An antibody Fv against a type II secretion system protein

The target is a type II secretion system protein from Eubacteriales, possibly a single domain of it.

Target sequence: MKRARERRRGLYVTAFVCLASAAAFVWGTAGIAGQVDEQQALTLERAIERAVVTCYALEGQYPPTLDYIREYYGVVIDQERYDVFYDVFAQNVMPSVTVAQRGDTP

The binder is an antibody Fv, numbered sequentially along each chain.

Starting design: VH: EVQLVESGGGLVQPGGSLRLSCAASGFTIRRYYMHWVRQAPGKGLEWVASINPYTGYTYYADSVKGRFTISADTSKNTAYLQMNSLRAEDTAVYYCARAPGGDGSTYLDYWGQGTLVTVSS VL: DIQMTQSPSSLSASVGDRVTITCRASQSIYNYLAWYQQKPGKAPKLLIYSASKLQSGVPSRFSGSRSGTDFTLTISSLQPEDFATYYCQQYSYGNIWTFGQGTKVEIK

Computed backbone of the complex, before any changes:
């Protein structure tokens, strides 16, 4: 009786530890996935900025629109994953580029 | 369903002030440039102001620069146009409009019904 | 600044007619042109963007085209609900949003 009860208690403890470990693993992998998404957003932002600078160097003026960058400088934007904000202040002023993950809240 | 509802128009004397509101529903204004476009009675369309609600950058037509202020409150999903030092030539129907995506230089895919501002002594 | 010259300023046509409206840009704007329809007492409605792309929910009788700095809106078979004023808008460079003066389409 005591040995069966102690074995059953040990099984419950083991099951709890496994569930807690699985939950910690799920939360840890979600955290890592979030960091990868942030790095991909920064990589996209830098790619757009490089295209903008290249456009100025080659054409003598900054791209007029975000569509211009996509079409003539080959930057691929996954619009289901990212919002790209492109603010043009003047023809000869460096535009502002901001990339945000869709579904982000400030 | 995307909707934009303007309010705050009315009769005001020259030199006066009004604040227009554009309440948005069916989308989050944080993700979209918001614009004000006006139309004087019997005249064409004139762009007035724009805001990037994510970065806070604002843009104004030369005719209103220094007198009008566009703003957004993302917690209320509402854009505003504060109009100061009003002149008779500011008399118009003021439309709120949305641009698709995050491009500040683009077309306007949704418009509100407009609110009339009359500046008369 | 980029000026948009829209023509004609008005036209009269019968139901079923083919209607053509033209906008000319004072400089290259690439394909960054939109067309709007405005009925009396109503807000403008987007018809065409990127010179030739039809907005969702717009009837296929509307089409847009570009030749250099000349842009054309065509209504292939005018319907009674197409009686309105039409505006072009360029969006080729930041903070320089320019509308054409408008074309009023009246039914004969």
């Amino acid at each position: 009786m005591k040995r069966a009860r102690e074995r059953r208690r040990g099984l419950y403890v083991t099951a709890f530890v496994c569930l807690a470990s699985a939950a910690a693993f799920v939360w840890g992998t979600a955290g890592i996935a979030g960091q990868v998404d942030e790095q991909q957003a920064l990589t996209l932002e830098r790619a757009i900025e490089r295209a903008v600078v290249t456009c100025y160097a080659l054409e003598g003026q900054y791209p007029p629109t975000l569509d211009y960058i996509r079409e003539y400088y080959g930057v691929v934007i996954d619009q289901e994953r990212y919002d790209v904000f492109y603010d043009v202040f003047a023809q000869n002023v460096m535009p502002s580029v901001t990339v945000a993950q869709r579904g982000d809240t400030p | 369903e995307v909707q934009l509802v303007e309010s705050g128009g009315g009769l005001v004397q020259p030199g006066g002030s009004l604040r227009l509101s554009c309440a948005a529903s069916g989308f989050t204004i944080r993700r979209y440039y918001m614009h004000w476009v006006r139309q004087a009675p019997g005249k064409g369309l004139e762009w007035v102001a724009s805001i990037n609600p994510y970065t806070g950058y604002t843009y104004y037509a030369d005719s209103v620069k220094g007198r009008f202020t566009i703003s957004a409150d993302t917690s209320k999903n509402t854009a505003y146009l504060q109009m100061n030092s009003l002149r008779a030539e500011d008399t118009a129907v003021y439309y709120c409009a949305r641009a698709p995506g995050g491009d500040g230089s683009t077309y306007l895919d949704y418009w509100g019904q407009g609110t009339l501002v009359t500046v008369s002594s | 600044d980029i000026q948009m010259t829209q023509s004609p300023s008005s036209l009269s046509a019968s139901v079923g007619d083919r209607v053509t409206i033209t906008c000319r840009a004072s400089q290259s704007i690439y394909n960054y042109l939109a067309w709007y329809q405005q009925k009396p007492g109503k807000a403008p409605k987007l018809l065409i963007y990127s010179a030739s792309k039809l907005q969702s929910g717009v009837p296929s009788r509307f089409s847009g085209s570009r030749s250099g700095t000349d842009f054309t809106l065509t209504i292939s078979s005018l319907q009674p609900e197409d009686f309105a004023t039409y505006y072009c808008q360029q969006y080729s460079y930041g903070n320089i949003w320019t509308f054409g003066q408008g074309t009023k389409v009246e039914i004969k």

The site spans a stretch of target strand from Asp83 to Asp87, a short helix carrying Asp67 and Arg70, and nearby loops. Initially the heavy chain covers the strand, while light-chain tyrosines lie around the target's Pro64. Binder residues are labelled heavy or light throughout; all others belong to the target. The structures and binding effects, however plausible, are computed rather than measured.

Trial 1. Against the starting design, heavy G101A/D103N is predicted to make a better binder. In CDR-H3, heavy Asp103 rested on Leu66 and hydrogen-bonded to its backbone; the asparagine bonds to Arg70 and Gln79 instead. Heavy Ala101 only grazes Asp83. A neutral amide may sit more comfortably than a carboxylate near Asp67, though neither substitution is tested alone. Both are carried forward as the running best.

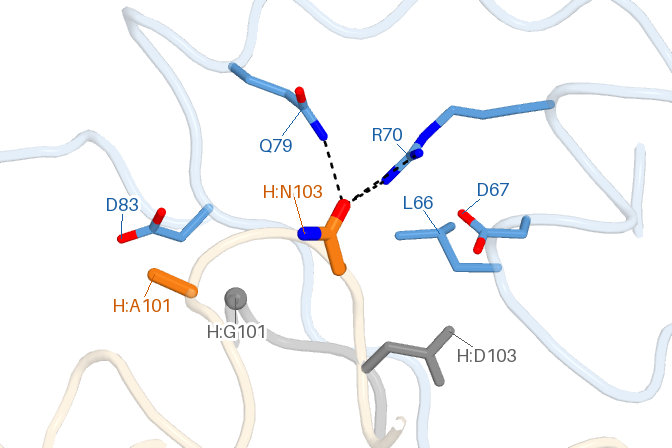
Heavy G101A/D103N near Asp67, Arg70, Gln79 and Asp83, with the old binder laid onto the new pose, old side chains gray, new ones orange and target residues blue. Dashes in these pictures mark polar contacts in a single prediction; the text goes by what most predictions agree on, which may be fewer bonds.

Trial 2. The binder with heavy N103Y/light S92T is expected to roughly match the running best. Heavy Tyr103 loses the hydrogen bond to Arg70 but still bonds to Gln79 and lies against it. In CDR-L3, light Thr92 packs against Pro64, which serine only brushed. Gains and losses may cancel, and neither substitution is kept.

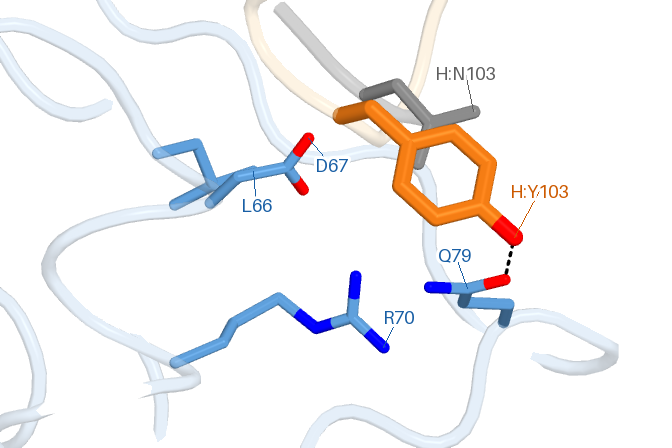
Heavy N103Y with Leu66, Asp67, Arg70 and Gln79.

Trial 3. With heavy Y33N/N103W, predicted target binding is greatly diminished. Heavy Tyr33, in CDR-H1, packed against Phe85 and Asp87 and hydrogen-bonded to Asp87 and the Tyr86 backbone. Asparagine lacks that ring and reach, while tryptophan adds considerable bulk at heavy 103. The variant cannot be placed reliably, so either could be responsible.

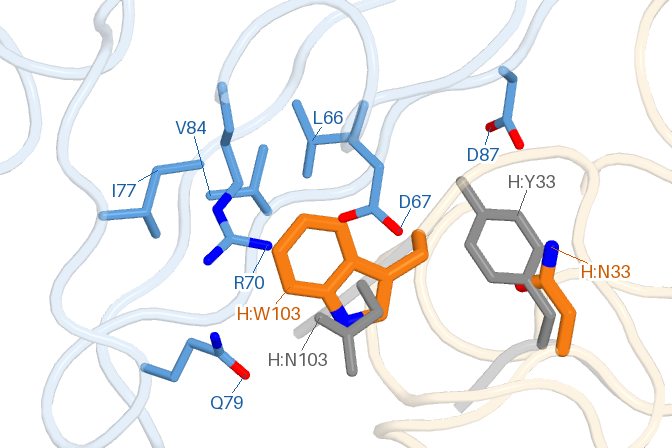
Heavy Y33N/N103W with Arg70, Gln79 and Asp87.

Trial 4. The computed outcome of heavy Y33D/light S92D for engagement of the target is a large loss. Again no trustworthy pose emerges. Aspartate at heavy 33 removes the ring and would probably face Asp87 with a like charge, while light Asp92 puts charge where serine skimmed Pro64 and Thr65.

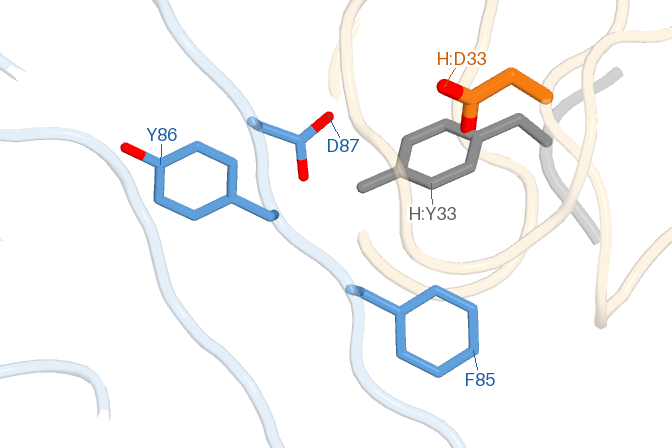
Heavy Y33D with Phe85, Tyr86 and Asp87.

Trial 5. For the heavy Y57D/Y59M variant, predicted affinity declines. Both CDR-H2 tyrosines lay against Asp87 and Phe89. Heavy Asp57 makes no lasting contact, and heavy Met59 keeps Phe89 but cannot replace the hydroxyl's bond to Asp87. The pose shifts, and heavy Tyr33 and heavy Asn52 also lose their bonds to Asp87, suggesting that this carboxylate needs its donors.

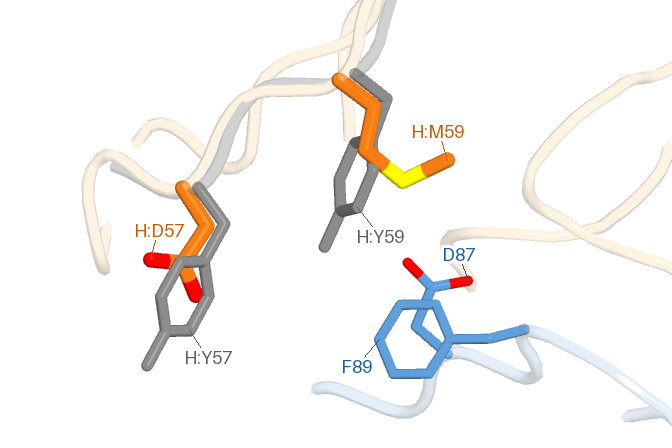
Heavy Y57D/Y59M with Asp87 and Phe89, the old binder laid onto the new pose.

Trial 6. In terms of modelled binding, heavy N103D/light Y32S is a step backward from the running best. The restored aspartate forfeits the hydrogen bonds to Arg70 and Gln79. In CDR-L1, light Tyr32 packed against Thr65 and Asp67 and bonded to the Tyr68 backbone, whereas the short serine scarcely reaches Thr65. Both losses may contribute.

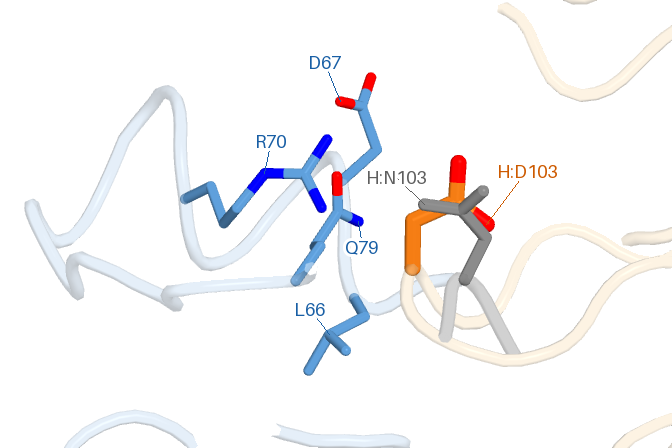
Heavy N103D with Leu66, Asp67, Arg70 and Gln79.

Trial 7. Against the running best, heavy Y33R/light Y32S is predicted to make a far poorer binder. Heavy Arg33 keeps the bond to the Tyr86 backbone and forms a salt bridge with Asp87, but the packing against Phe85 disappears. Light Ser32 again makes only glancing contact. Charge pairing apparently cannot make up for removing these rings.

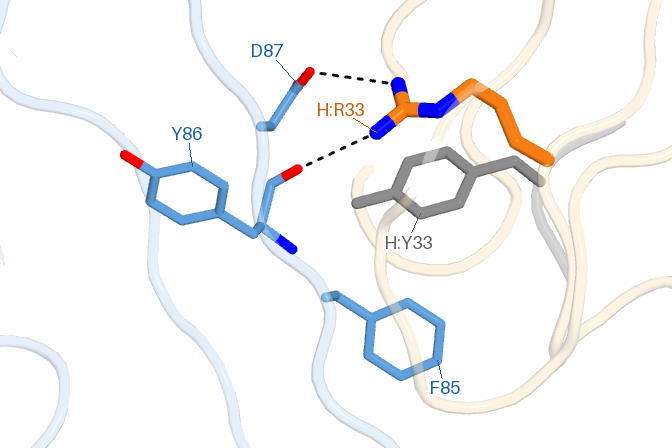
Heavy Y33R with Phe85, Tyr86 and Asp87.

Trial 8. The binder with heavy Y57N/light S92T is expected to outbind the running best. Heavy Asn57 gives up the tyrosine's packing against Asp87, Phe89 and Ser96, while light Thr92 settles against Pro64. Heavy Pro53 now meets Phe85, and heavy Asn103 bonds to Asp67 alongside Arg70. A smaller, neutral residue at heavy 57 may let its neighbours seat better. Both substitutions join the running best.

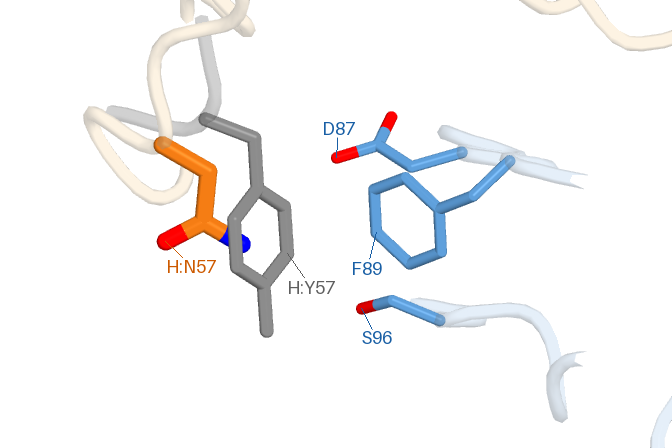
Heavy Y57N with Asp87, Phe89 and Ser96.

Trial 9. With heavy Y54V/N103Y, predicted target binding is diminished. In CDR-H2, heavy Val54 still touches Phe85 and Thr98 but no longer reaches Ala100. Heavy Tyr103 trades the bonds to Asp67 and Arg70 for broad packing and a bond to Gln79. Since N103Y was tolerated in trial 2, the shortened side chain at heavy 54 is the likelier cause.

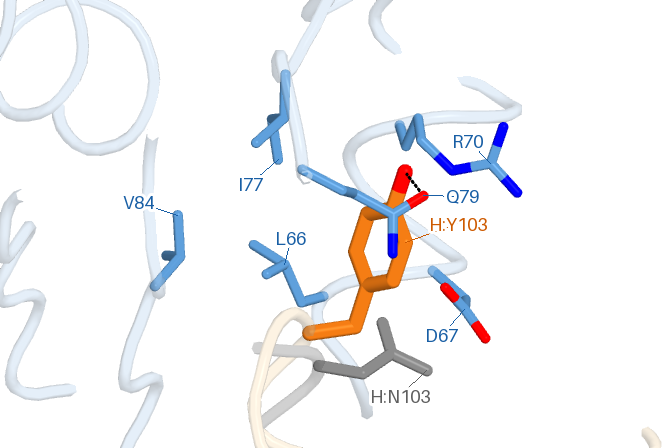
Heavy N103Y with Leu66, Arg70, Ile77 and Gln79.

Trial 10. The computed outcome of heavy N103K/G104F for engagement of the target is a loss. Heavy Lys103 forms a salt bridge with Asp67 but lets go of Arg70. Heavy Phe104 packs against Asp87 and Val88, without the glycine's backbone hydrogen bond to Val84. That bond may depend on a loop shape that glycine adopts easily.

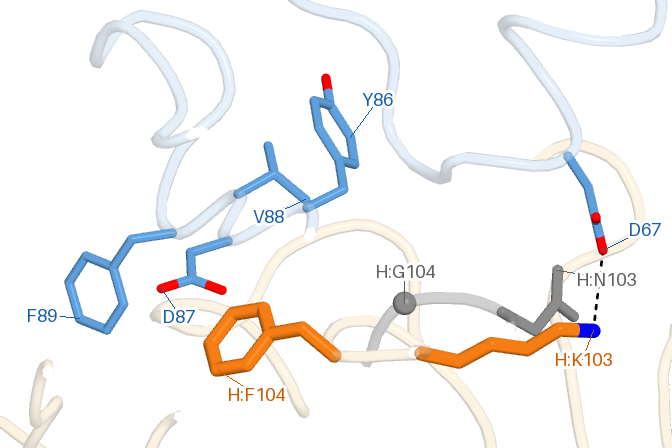
Heavy N103K/G104F with Asp67, Asp87 and Val88, the old binder laid onto the new pose.

Trial 11. For the heavy N103Y/T106G variant, predicted affinity holds about steady. Heavy Tyr103 spreads over Leu66, Asp67, Arg70, Ile77 and Gln79 and bonds to the Ile77 backbone, perhaps offsetting the lost amide bonds. Heavy 106 has no persistent target contact as either threonine or glycine. The running best stays.

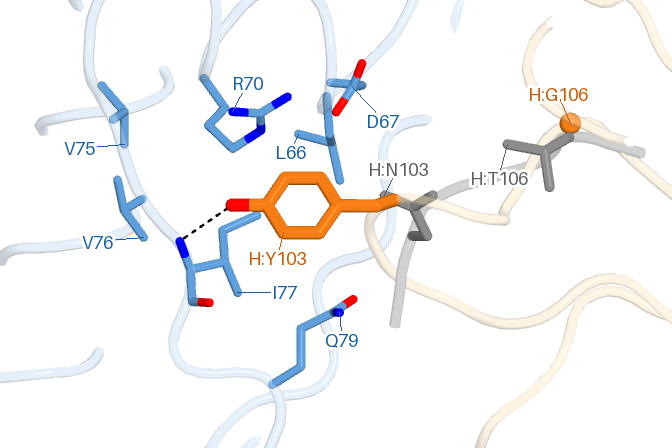
Heavy N103Y/T106G with Asp67, Arg70, Ile77 and Gln79.

Trial 12. In terms of modelled binding, heavy Y54V/N57Y is a long step backward from the running best. Heavy Val54 retains only Phe85. Heavy Tyr57 recovers its packing against Asp87, Phe89 and Ser96, yet heavy Gly104 loses its bond to Val84 and light Tyr32 leaves Pro64 and Tyr68. Local contact may come at the expense of fit elsewhere.

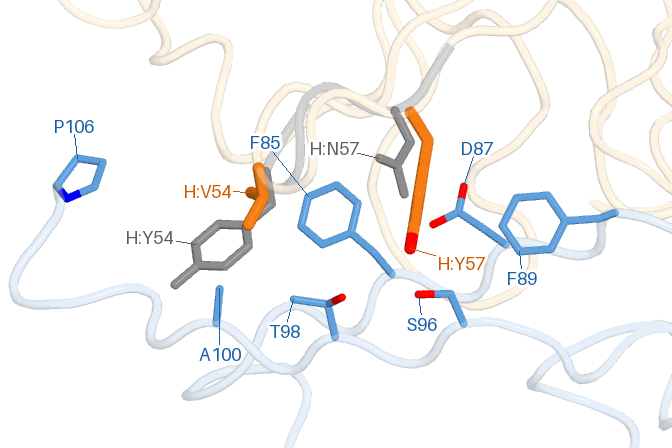
Heavy Y54V/N57Y with Phe85, Asp87, Phe89, Ser96 and Thr98.

Trial 13. Against the running best, heavy N103Y/light Y32S is predicted to make a poorer binder. Heavy Tyr103 packs along the helix and bonds to Arg70. Light Ser32 gives up the packing against Pro64 and Tyr68 and the bond to the Tyr68 backbone. Every variant carrying this serine has fared worse, which suggests the ring matters.

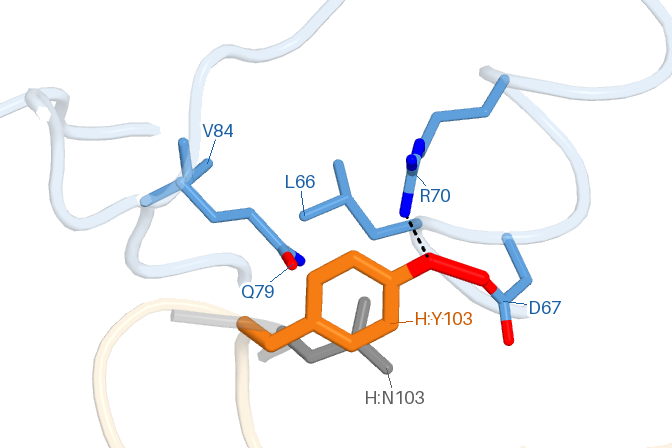
Heavy N103Y with Leu66, Asp67, Arg70 and Gln79.

Trial 14. The binder with heavy N103Y/S105V is expected to underperform the running best. Heavy Tyr103 lies against Asp67, Arg70 and Gln79 without hydrogen-bonding, which may cost something. Heavy Val105, like the serine before it, only skims Tyr86, now brushing Asp87 too. Its contacts offer little explanation.

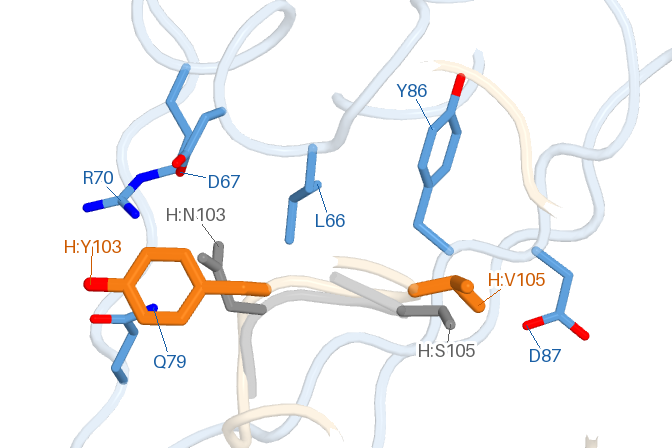
Heavy N103Y/S105V with Asp67, Arg70, Gln79, Tyr86 and Asp87.

Trial 15. With heavy N103Y/light Y91H, predicted target binding is roughly preserved. Heavy Tyr103 packs and bonds as in trial 11. Light Tyr91 only grazed Pro64 and Thr65, so histidine's lack of contact probably costs little. Neither substitution is adopted.

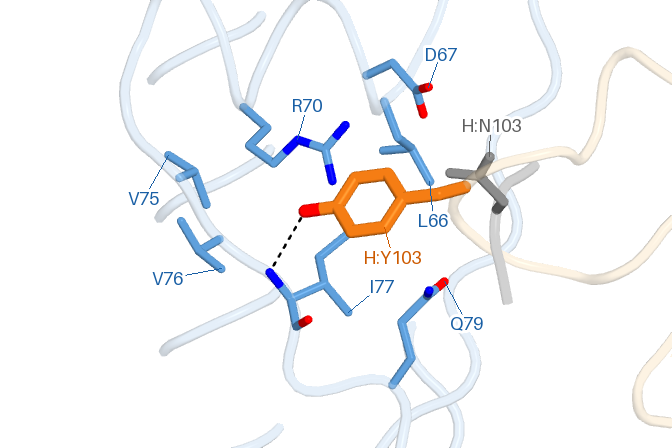
Heavy N103Y with Asp67, Arg70, Ile77 and Gln79.

Trial 16. The computed outcome of heavy N57Y/T106G for engagement of the target is a large loss. Heavy Tyr57 regains its old contacts, but heavy Asn52 stops packing against Asp87, heavy Pro53 leaves Phe85, and heavy Asn103 loses Asp67. Heavy Gly106 stays clear of the target and was tolerated in trial 11, so the tyrosine is the likelier cause, consistent with trials 8 and 12.

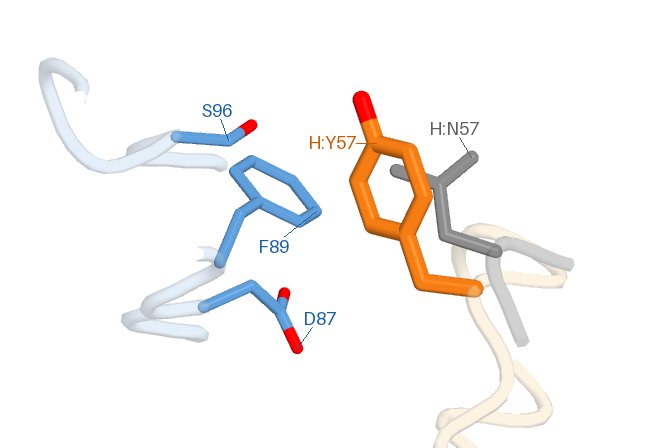
Heavy N57Y with Asp87, Phe89 and Ser96.

Trial 17. For the heavy Y59I/N103K variant, predicted affinity declines. Heavy Ile59 keeps Phe89 but loses Asp87, as methionine did. Heavy Lys103 again pairs with Asp67 and releases Arg70, whose charge may repel it. New bonds to Asp87 from heavy Thr55 and heavy Asn57 apparently do not compensate.

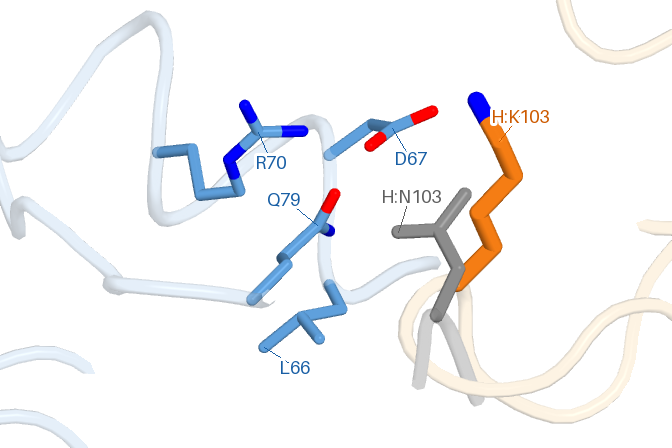
Heavy N103K with Leu66, Asp67, Arg70 and Gln79.

Trial 18. In terms of modelled binding, heavy R31K/G102K is a major step backward from the running best. In CDR-H1, heavy Lys31 loses the arginine's salt bridge to Asp83 while remaining near the like charge of Arg102. Heavy Lys102 loses the glycine's backbone bond to Gln79, and heavy Asn103 and heavy Gly104 lose their hydrogen bonds too, suggesting that CDR-H3 is unseated.

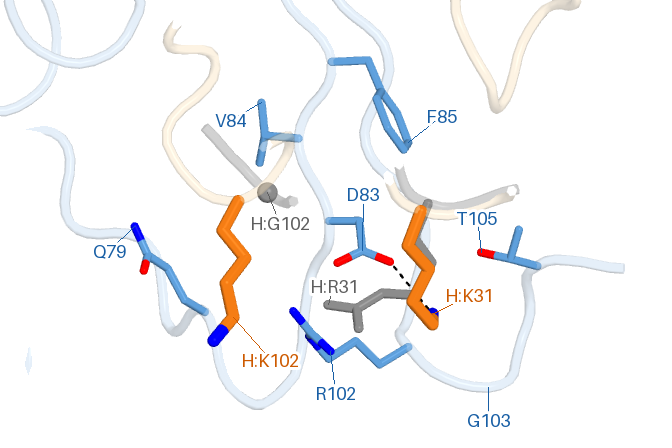
Heavy R31K/G102K with Gln79, Asp83, Val84 and Arg102.

The overall best is the design from trial 8, carrying heavy Y57N/G101A/D103N and light S92T. It is predicted to bind far better than the starting design, with moderate confidence in the modelled interface.

Final design: VH: EVQLVESGGGLVQPGGSLRLSCAASGFTIRRYYMHWVRQAPGKGLEWVASINPYTGNTYYADSVKGRFTISADTSKNTAYLQMNSLRAEDTAVYYCARAPAGNGSTYLDYWGQGTLVTVSS VL: DIQMTQSPSSLSASVGDRVTITCRASQSIYNYLAWYQQKPGKAPKLLIYSASKLQSGVPSRFSGSRSGTDFTLTISSLQPEDFATYYCQQYTYGNIWTFGQGTKVEIK

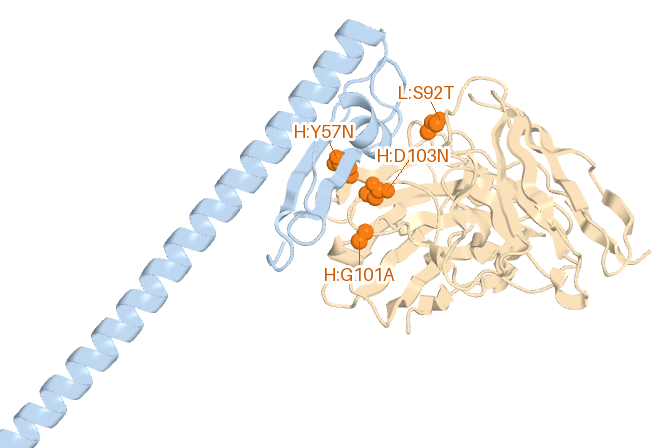
The whole final complex, with the target pale blue, the binder pale orange and side chains that differ from the start as orange spheres.

Although every substitution was tested in a pair, the predictions favor a consistent arrangement. Along the target strand, they favor tyrosines at heavy 33, 54 and 59 to cover Phe85 and Phe89, with heavy Tyr33, heavy Asn52 and heavy Tyr59 hydrogen-bonding to Asp87. Heavy 57 does best as a small, neutral asparagine, and heavy Arg31 supplies a partner for Asp83.

In CDR-H3, the predictions favor glycines at heavy 102 and 104, whose backbones bond to Gln79 and Val84, with alanine at heavy 101. Heavy 103 suits a neutral residue that can engage both Asp67 and Arg70: asparagine, with tyrosine sometimes comparable. Around Pro64, the best design keeps tyrosines at light 30, 32 and 93, beside threonine at light 92.

The changes to avoid, on these predictions, are removing the rings at heavy 33, 54 and 59 or light 32, placing acids near Asp87, restoring tyrosine at heavy 57, charging heavy 103, and putting bulky side chains in place of the glycines that flank it.